# A nanobody against an archaeal cupin, swap by swap

## The starting design and how it sat

Our starting design was a nanobody, set against a cupin type-2 domain-containing protein from an unclassified member of Candidatus Bathyarchaeota.

Target sequence: MAKIFEVKDASSTTTVGRGTTYRLINEDVGAQRIGVMLIDLEPEMTATGIHYHRKRESAYIVLQGSATLMLNGTEHHLEANRVVFLSPGDRHGIIRTGKEGFRMIEVYSPLDPDRVEVQA

Starting nanobody: QVQLVESGGGLVQAGGSLRLSCAASGYISSFSGVGWYRQAPGKERELVAGIKTKTDRTYYADSVKGRFTISRDNAKNTVYLQMNSLKPEDTAVYYCAAYDWDFDYVQYWGQGTQVTVSS

Folding the sequences together gives this model.
């Protein structure tokens, strides 16, 4: 059944030193195949975690601010209107954000978690 | 702020069983997901079983389906992994993790417990 709601009413998780993830679309709203999150990272955040997924495809759609994406060993600049498609096995992580922070939509499928952490 | 402490690892013969426990210092229900990762020698750390705290929906990696069962006891603030029909390939350090189920981001790691399966 279709649902209409506002981002502010969605379930969210805030991690100090990283940012806030809003869970917009998942099984809680009846989705079976797609997930959608709004990810709002703090200014000048740094991180070292790199991971990949065994089955999940993901897309990043950048809305605001800037970040550096490590993707398969190469750094890539992300800014508004940039889109990233991630296939299973693509090793990636956002390793830092710009001075105004970073906001994006992540779409993913399937819903099951399947993250593999890559050692540095 | 939150500590996760694993126990129950050890040496077991192939075909045997072990039960891992993860005791948490904070409320497990405050995380969207809690689960078990493992890291075998020379391999990357991978999620093997998870449980979504809101719904008790479970996830199992294909390699452990039908053999491993995750459960939790909110009164004891503990998550369990029952491991049956163990194979040498299950030999790894097993880590308890609290994570964002949908984003698949690990917020807290335990220190790990060794499981060794001899043939």
């Amino acid at each position: 059944m279709a649902k209409i709601f506002e981002v502010k009413d969605a379930s969210s998780t805030t991690t100090v030193g990283r940012g806030t993830t809003y869970r917009l679309i998942n099984e809680d709203v009846g989705a079976q195949r797609i997930g959608v999150m709004l990810i709002d990272l703090e200014p000048e955040m740094t991180a070292t975690g790199i991971h990949y997924h065994r089955k999940r495809e993901s897309a990043y759609i950048v809305l605001q601010g800037s970040a550096t994406l490590m993707l398969n060993g190469t750094e890539h600049h992300l800014e508004a209107n940039r889109v990233v498609f991630l296939s299973p096995g693509d090793r990636h992580g956002i390793i830092r954000t710009g001075k105004e922070g970073f906001r994006m939509i992540e779409v993913y499928s399937p819903l099951d978690p399947d993250r593999v952490e890559v050692q540095a | 702020q939150v500590q996760l402490v694993e126990s129950g690892g050890g040496l077991v013969q192939a075909g045997g069983s072990l039960r891992l426990s993860c005791a948490a210092s904070g409320y497990i229900s405050s995380f969207s997901g809690v689960g078990w990762y493992r890291q075998a020698p020379g391999k990357e750390r991978e999620l093997v079983a998870g449980i979504k705290t809101k719904t008790d929906r479970t996830y199992y990696a294909d390699s452990v389906k039908g053999r491993f069962t995750i459960s939790r006891d909110n009164a004891k603030n503990t998550v369990y992994l029952q491991m049956n029909s163990l194979k040498p390939e299950d030999t790894a350090v097993y880590y308890c993790a609290a994570y964002d189920w949908d984003f698949d981001y690990v917020q807290y790691w335990g220190q790990g417990t060794q499981v060794t399966v001899s043939s």

Every structure and binding effect described here was predicted by computer, and none was measured at the bench. Residues are numbered sequentially along each chain, without an antibody numbering scheme.

Let's begin with the nanobody's CDR3 loop. Its Asp100 and Asp102 formed salt bridges with the target's Arg23, its Trp101 rested on Pro113, and its Phe103 lay against Thr21 and Met37. From CDR2, Lys52 paired with the target's acidic Glu27 and Asp28, while Tyr59 covered Asp112 and Pro113. The framework joined in too, with Glu44, Glu46 and Asp62 meeting the target's Arg91, Arg54 and Lys55, respectively.

Each trial applied one or more swaps to the running best and was judged against it.

## Trial 1: Phe103→Ser

Phe103→Ser left computed binding about where it was, so we stayed with the starting design. In CDR3, the phenylalanine had touched the target's Thr21 and Met37, and the much smaller serine reached only Met37. Next door, the binder's Asp102 traded a backbone hydrogen bond to the target's Tyr108 for one from its side chain. The ring was apparently dispensable.

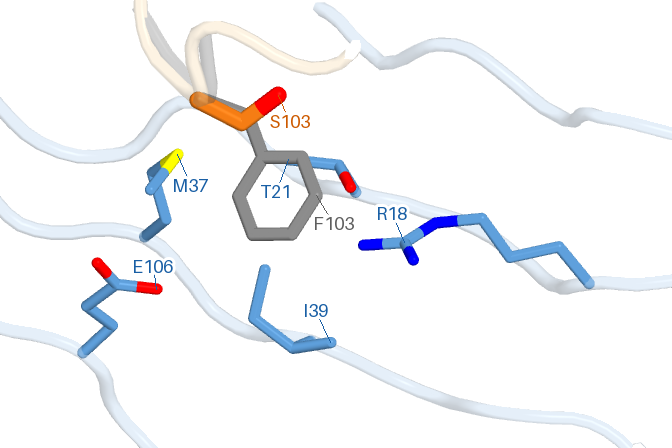
Phe103→Ser near the target's Arg18, Thr21 and Met37, with the old side chain gray, the new one orange and target residues blue. Each close-up shows one of several predicted models, with close polar atoms joined by dashes; the text follows the consensus of the predictions, so the two can differ.

## Trial 2: Trp101→Lys

Trp101→Lys gave a poorer predicted binder and was dropped. The CDR3 tryptophan had packed against the target's Pro113, and proline rings make good partners for flat aromatic faces. A flexible, charged lysine offers no such face. The variant could not be placed on the target with confidence, however, so we cannot say what the lysine touched.

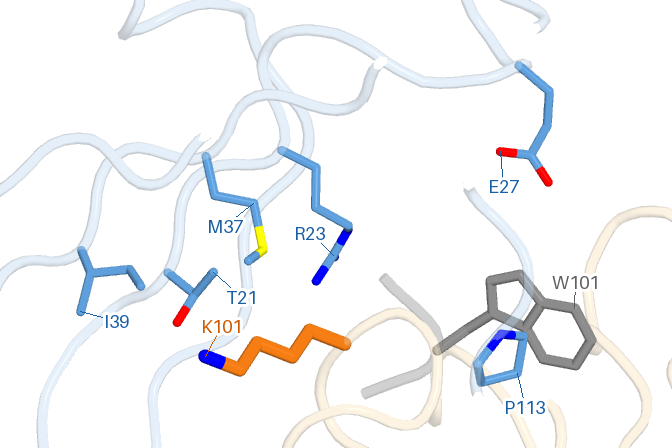
Trp101→Lys, with the variant laid onto the earlier design's pose, near the target's Arg23, Glu27 and Pro113.

## Trial 3: Asp104→Ile

With Asp104→Ile, predicted affinity hardly moved, and the running best stood. This CDR3 aspartate had hydrogen-bonded to the backbone of the target's Asp114 and Arg115, at the price of sitting near Asp114's negative charge. Isoleucine gave up both the side-chain bonds and the repulsion, while still packing on Pro113 and Arg115 and keeping its backbone bond to Arg115. Perhaps loss and relief canceled out.

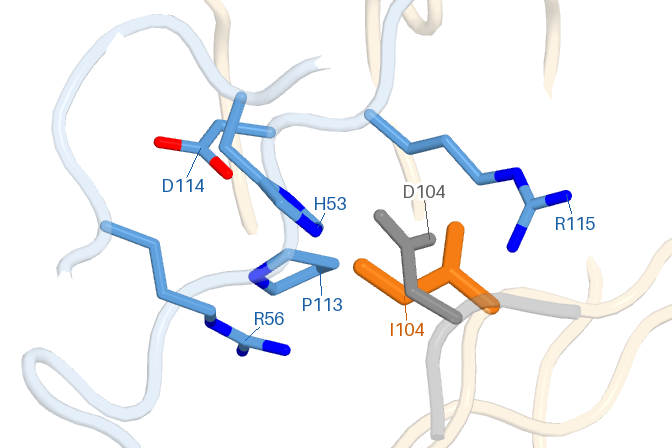
Asp104→Ile beside the target's Pro113, Asp114 and Arg115.

## Trial 4: Trp101→Pro/Phe103→Tyr/Tyr105→Thr

The calculation disfavored Trp101→Pro/Phe103→Tyr/Tyr105→Thr, and we carried none of these CDR3 swaps forward. Tyr103 actually gained ground, adding a hydrogen bond to the target's Arg18 and packing on Ile39. But Pro101 only grazed the target's Pro113, and Thr105 lost the tyrosine's contact with Arg18. Removing those aromatic side chains may have outweighed the gain, though we cannot divide up the blame.

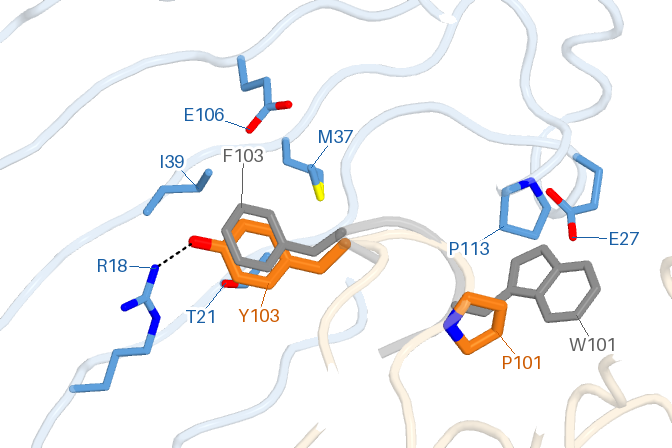
Phe103→Tyr and Trp101→Pro, with the target's Arg18, Met37, Ile39 and Pro113.

## Trial 5: Ser32→Asn/Tyr99→Phe/Phe103→Ser

Predicted affinity increased with Ser32→Asn/Tyr99→Phe/Phe103→Ser, and this became the running best. In CDR1, Asn32 settled against the target's Arg23, which serine had only brushed. In CDR3, Phe99 packed on the target's Pro113, whereas tyrosine had made no lasting contact. Ser103 again touched just Met37, and the binder's Asp102 now packed there too.

Remember that Ser103 alone had made little difference. That points toward Asn32, Phe99 or the combination, without singling out any one swap.

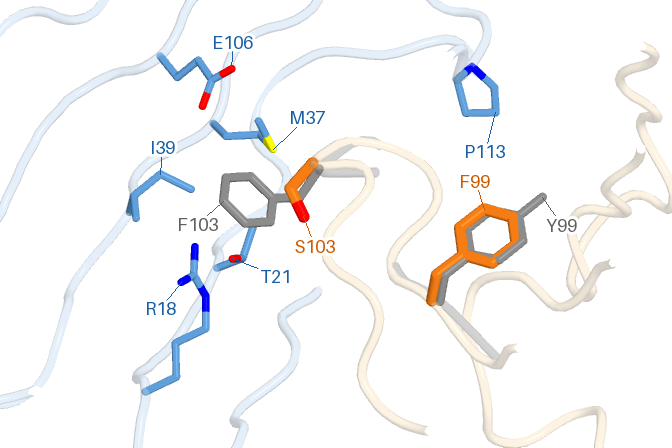
Phe103→Ser and Tyr99→Phe, with the target's Thr21, Met37 and Pro113.

## Trial 6: Val34→Met

Val34→Met made a better predicted binder, and we added it to the running best. Neither residue at this CDR1 position kept up any contact with the target, so the contacts do not explain the result. The longer methionine might support the binding loops from within the nanobody, but that is conjecture.

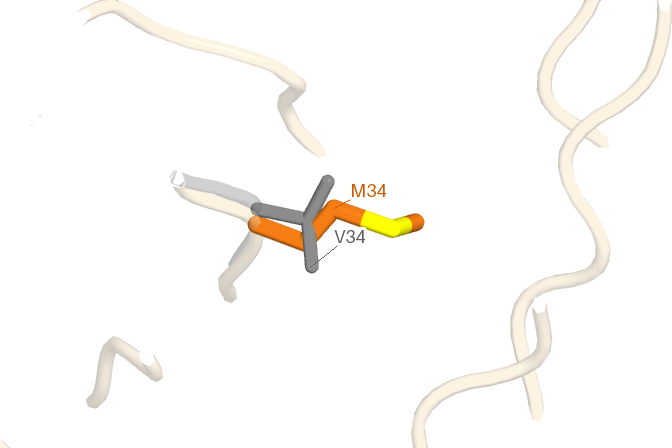
Val34→Met, with no target residue near enough to be drawn.

## Trial 7: Trp101→Tyr

Computed binding went down with Trp101→Tyr, so the tryptophan stayed. Tyrosine still lay against the target's Pro113, but the binder's neighboring Asp102 lost its packing on Met37 and its hydrogen bond to Tyr108. Being aromatic was evidently not enough. The larger tryptophan ring may both cover the proline and hold this part of CDR3 in place.

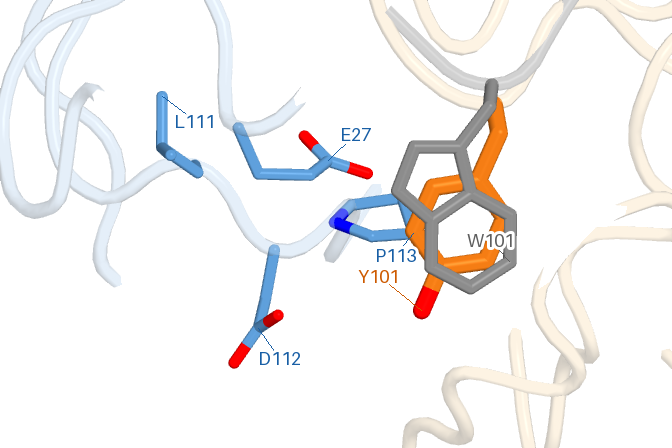
Trp101→Tyr near the target's Glu27, Asp112 and Pro113.

## Trial 8: Ser30→Arg/Phe99→Tyr/Asp100→Glu

After Ser30→Arg/Phe99→Tyr/Asp100→Glu, the design was far less likely to bind, by the model, and we set it aside. Arg30 in CDR1 skimmed the target's Thr13, as serine had. The longer Glu100 kept the salt bridge to Arg23 and added contacts with Thr13 and Thr21. Restoring tyrosine at 99 removed the packing on the target's Pro113, and the binder's Asp104 lost a salt bridge to Arg56.

This fits a useful role for Phe99 without proving it. Notice also that the glutamate's extra contacts did not rescue the design.

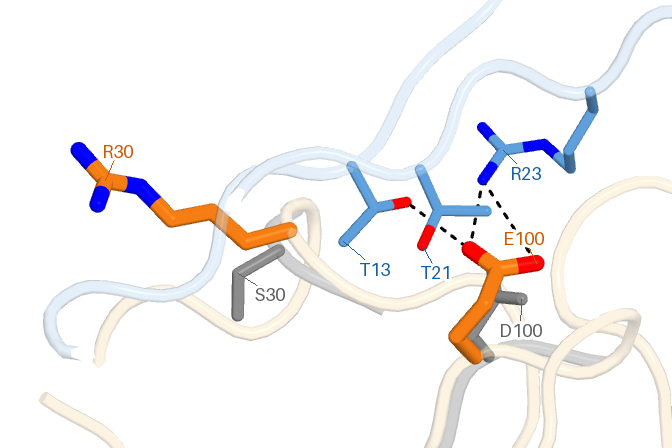
Asp100→Glu and Ser30→Arg, with the target's Thr13, Thr21 and Arg23.

## Trial 9: Asp104→Gly

Asp104→Gly was strongly favored by the calculation and gave us a new running best. By this stage, the aspartate had a hydrogen bond to the target's His53, a salt bridge to Arg56 and packing on Pro113 and Arg115, though it still sat near Asp114. Glycine shed all of that. It made a backbone hydrogen bond to the target's Arg115, and the binder's Ser103 gained one too.

Was it simply relief of repulsion? Isoleucine had also removed the charge, in the starting design, without benefit. More plausibly, glycine's small size and flexibility let the loop's backbone settle against the target.

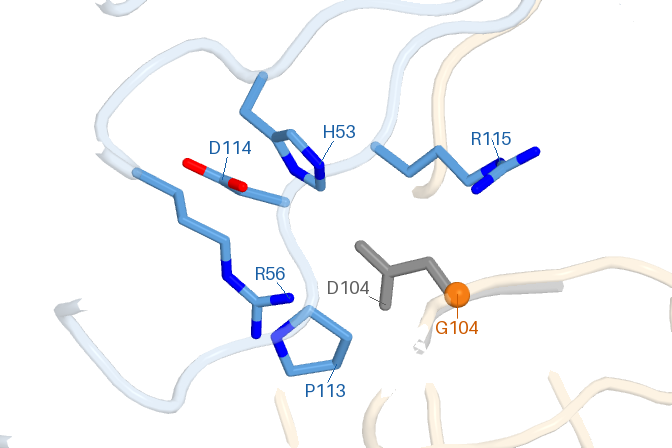
Asp104→Gly among the target's His53, Arg56, Asp114 and Arg115.

## Trial 10: Ser103→Phe/Val106→Pro/Gln107→Asp

Predicted affinity decreased sharply with Ser103→Phe/Val106→Pro/Gln107→Asp, and these CDR3 swaps were discarded. Phe103 packed on the target's Met37 and Ile39 but lacked serine's backbone bond to Arg115. Pro106 leaned on Arg115, where valine had only skimmed Glu117, and Asp107 remained at the fringe near Thr15. A bulky ring or a rigid proline could have disturbed the loop's new fit, and this trial cannot tell them apart.

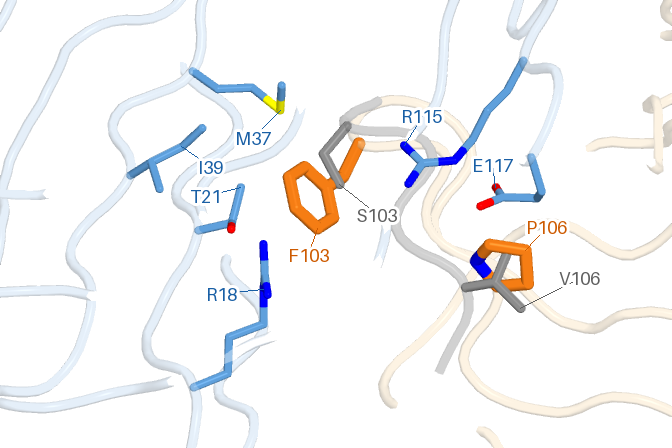
Ser103→Phe and Val106→Pro, with the target's Met37, Ile39, Arg115 and Glu117.

## Trial 11: Asp102→Glu/Tyr105→Phe/Val106→Ile

Asp102→Glu/Tyr105→Phe/Val106→Ile was about as good a predicted binder as the running best, which we kept. Glu102 preserved the salt bridge to the target's Arg23 and the hydrogen bond to Asn26, but lost the bond to Tyr108. Phe105 packed on Arg18 as tyrosine had, and Ile106 made firmer contact with Glu117. Each CDR3 swap conserved its chemistry, which probably explains the tolerance.

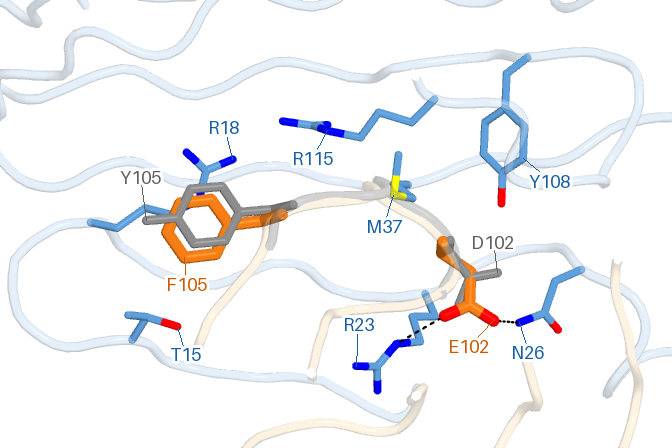
Asp102→Glu and Tyr105→Phe, with the target's Arg18, Arg23, Asn26 and Tyr108.

## Trial 12: Ser30→Ala

The calculation was indifferent to Ser30→Ala, and we retained serine. Both small side chains scarcely reached the target's Thr13, so the hydroxyl seemed to contribute little at this edge of CDR1.

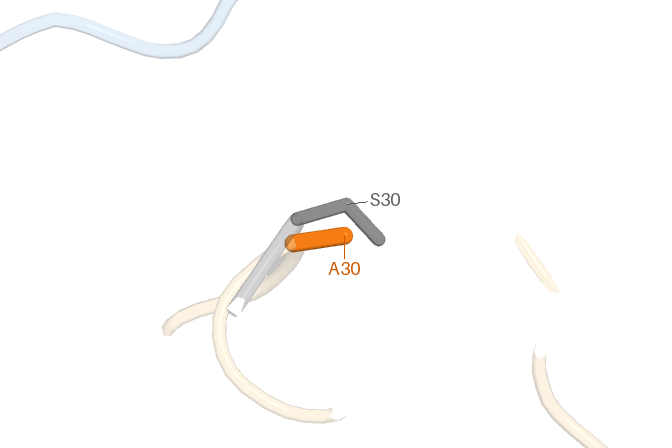
Ser30→Ala, with no target residue within drawing range.

## Trial 13: Tyr59→Trp

Computed binding held steady with Tyr59→Trp, leaving the running best unchanged. In CDR2, tyrosine now lay across the target's Asp112, Pro113 and Asp114. Tryptophan covered the same stretch and added a hydrogen bond to the backbone of Pro113. There was room for a larger ring, but the extra bond brought no clear predicted reward.

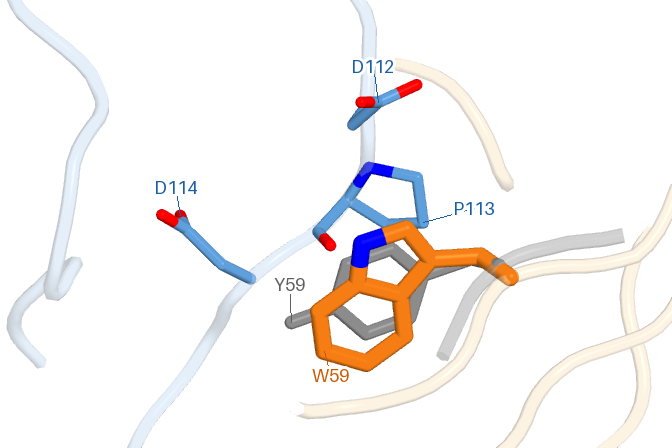
Tyr59→Trp against the target's Asp112, Pro113 and Asp114.

## Trial 14: Tyr59→Phe

Tyr59→Phe also left predicted affinity essentially unchanged and was not adopted. Phenylalanine kept the packing on the target's Asp112, Pro113 and Asp114. We can infer that tyrosine's hydroxyl mattered little here.

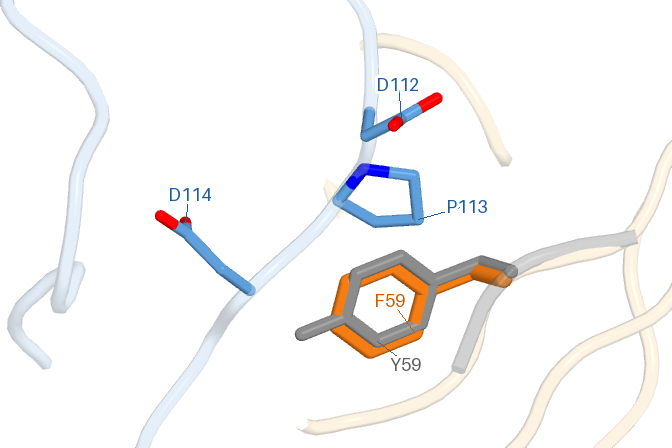
Tyr59→Phe alongside the target's Asp112, Pro113 and Asp114.

## Trial 15: Asn32→Asp/Tyr59→Glu/Asp102→Glu

Asn32→Asp/Tyr59→Glu/Asp102→Glu produced a much poorer predicted binder, and we did not keep it. Asp32 gained a salt bridge to the target's Arg23, by then only a glancing contact for asparagine, and Glu102 behaved as before. Glu59, however, brought negative charge close to the target's Asp112 and lost touch with Asp114. The binder's Lys52 also lost its salt bridge to Asp28, and its Ser103 lost the backbone bond to Arg115.

Since Glu102 had been tolerated in other company, suspicion falls mostly on putting an acid in place of a ring beside an acidic loop. Still, Asp32 was never tested alone.

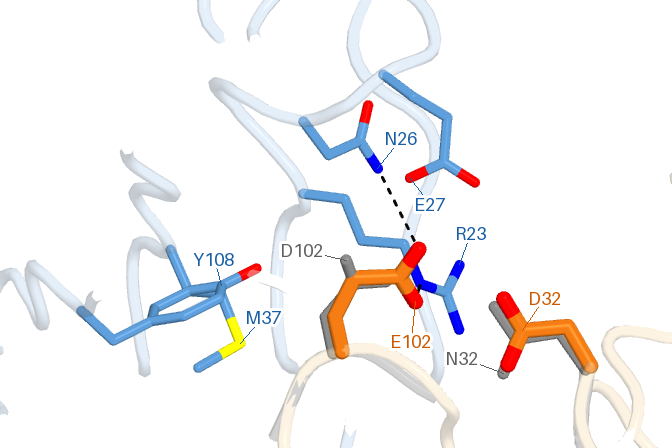
Asp102→Glu and Asn32→Asp, with the target's Arg23, Asn26, Glu27 and Tyr108.

## Trial 16: Asp102→Thr

Asp102→Thr made the design less likely to bind, by the model, so aspartate remained. Threonine kept the hydrogen bond to the target's Asn26 and avoided the like charge of Glu27. But it gave up the salt bridge to Arg23, the hydrogen bond to Tyr108 and the backbone bond to Arg56. Glutamate had also lost the Tyr108 bond and been tolerated, so the Arg23 and Arg56 links look like the more important losses.

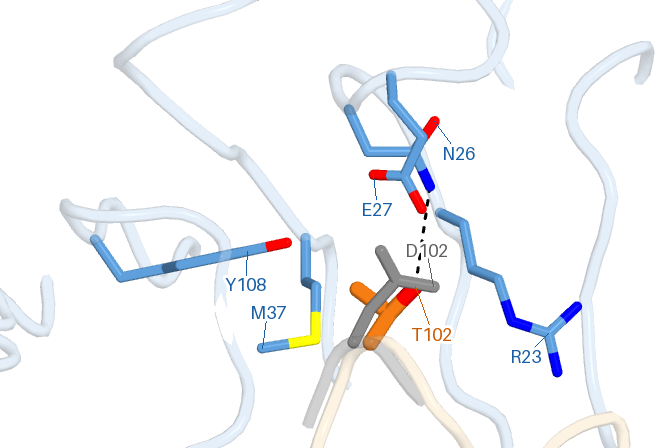
Asp102→Thr among the target's Arg23, Asn26, Glu27 and Tyr108.

## Trial 17: Ser30→Ala/Tyr59→Trp/Tyr105→Leu

With Ser30→Ala/Tyr59→Trp/Tyr105→Leu, computed binding stayed roughly level, and the running best stood. Ala30 and Trp59 made the contacts they had made singly. Leu105 took over tyrosine's packing on the target's Arg18, suggesting that a sizeable nonpolar side chain could serve there without a ring.

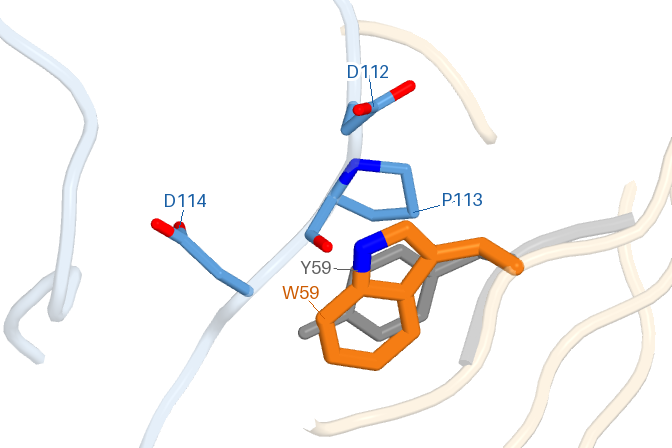
Tyr59→Trp over the target's Asp112, Pro113 and Asp114.

## Trial 18: Tyr59→Leu

Tyr59→Leu sent computed binding steeply down and was rejected. Leucine still touched the target's Asp112 and Pro113 but no longer Asp114, and the binder's Ser103 lost its backbone bond to Arg115. We saw those same losses in the Glu59 variant, and here no charge was added. A broad aromatic face seemed necessary to span this target loop.

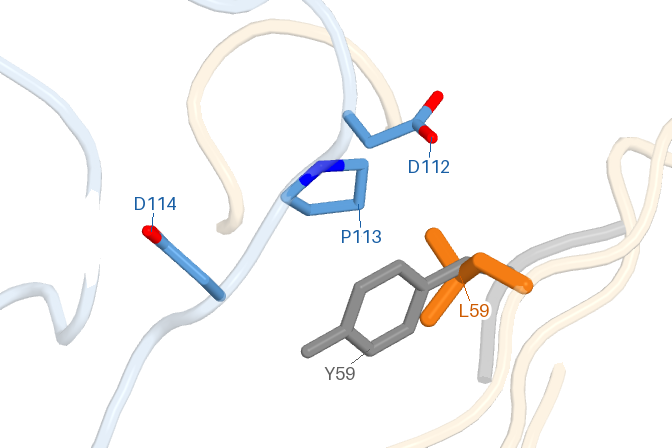
Tyr59→Leu next to the target's Asp112, Pro113 and Asp114.

## The overall best design

The overall best came from trial 9 and carried Ser32→Asn/Val34→Met/Tyr99→Phe/Phe103→Ser/Asp104→Gly. It was a far better predicted binder than the start, with a confidently modelled interface.

Final nanobody: QVQLVESGGGLVQAGGSLRLSCAASGYISSFNGMGWYRQAPGKERELVAGIKTKTDRTYYADSVKGRFTISRDNAKNTVYLQMNSLKPEDTAVYYCAAFDWDSGYVQYWGQGTQVTVSS

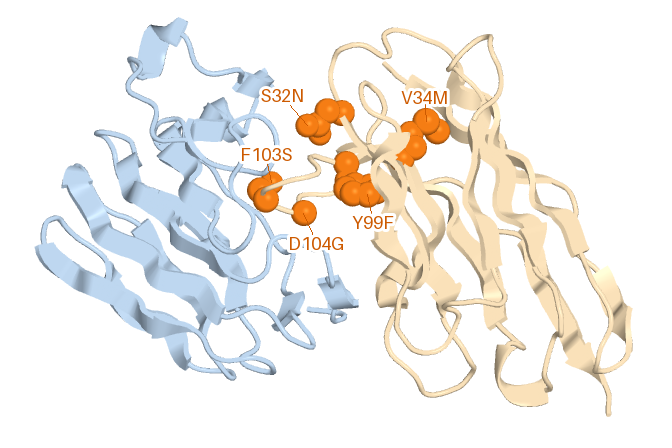
The whole final complex, with the target pale blue, the binder pale orange and side chains that differ from the start shown as orange spheres.

## What this target wants from a binder

The predictions favor aromatic cover for the target's loop around Pro113, with tryptophan at binder position 101 and tyrosine, phenylalanine or tryptophan at 59. They favor an acid at 102 facing Arg23, with Asp100 alongside, and glycine at 104, which with Ser103 allowed backbone bonds to Arg115. Met34 helped for reasons the contacts did not reveal, while Asn32 and Phe99 were supported only as part of a group. Position 105 appeared to accept several large, largely nonpolar side chains against Arg18. The salt bridges from the binder's Glu44, Glu46, Lys52 and Asp62 persisted in the final design but were never tested by swaps.

The calculations argue against replacing Trp101, giving up the ring at 59 or removing the charge at 102. They also suggest caution with added acid near the target's Asp112 and Asp114, and with bulk or rigidity around Gly104. On this surface, what the predictions appeared to favor was well-placed rings and a close backbone fit, more than additional side-chain contacts.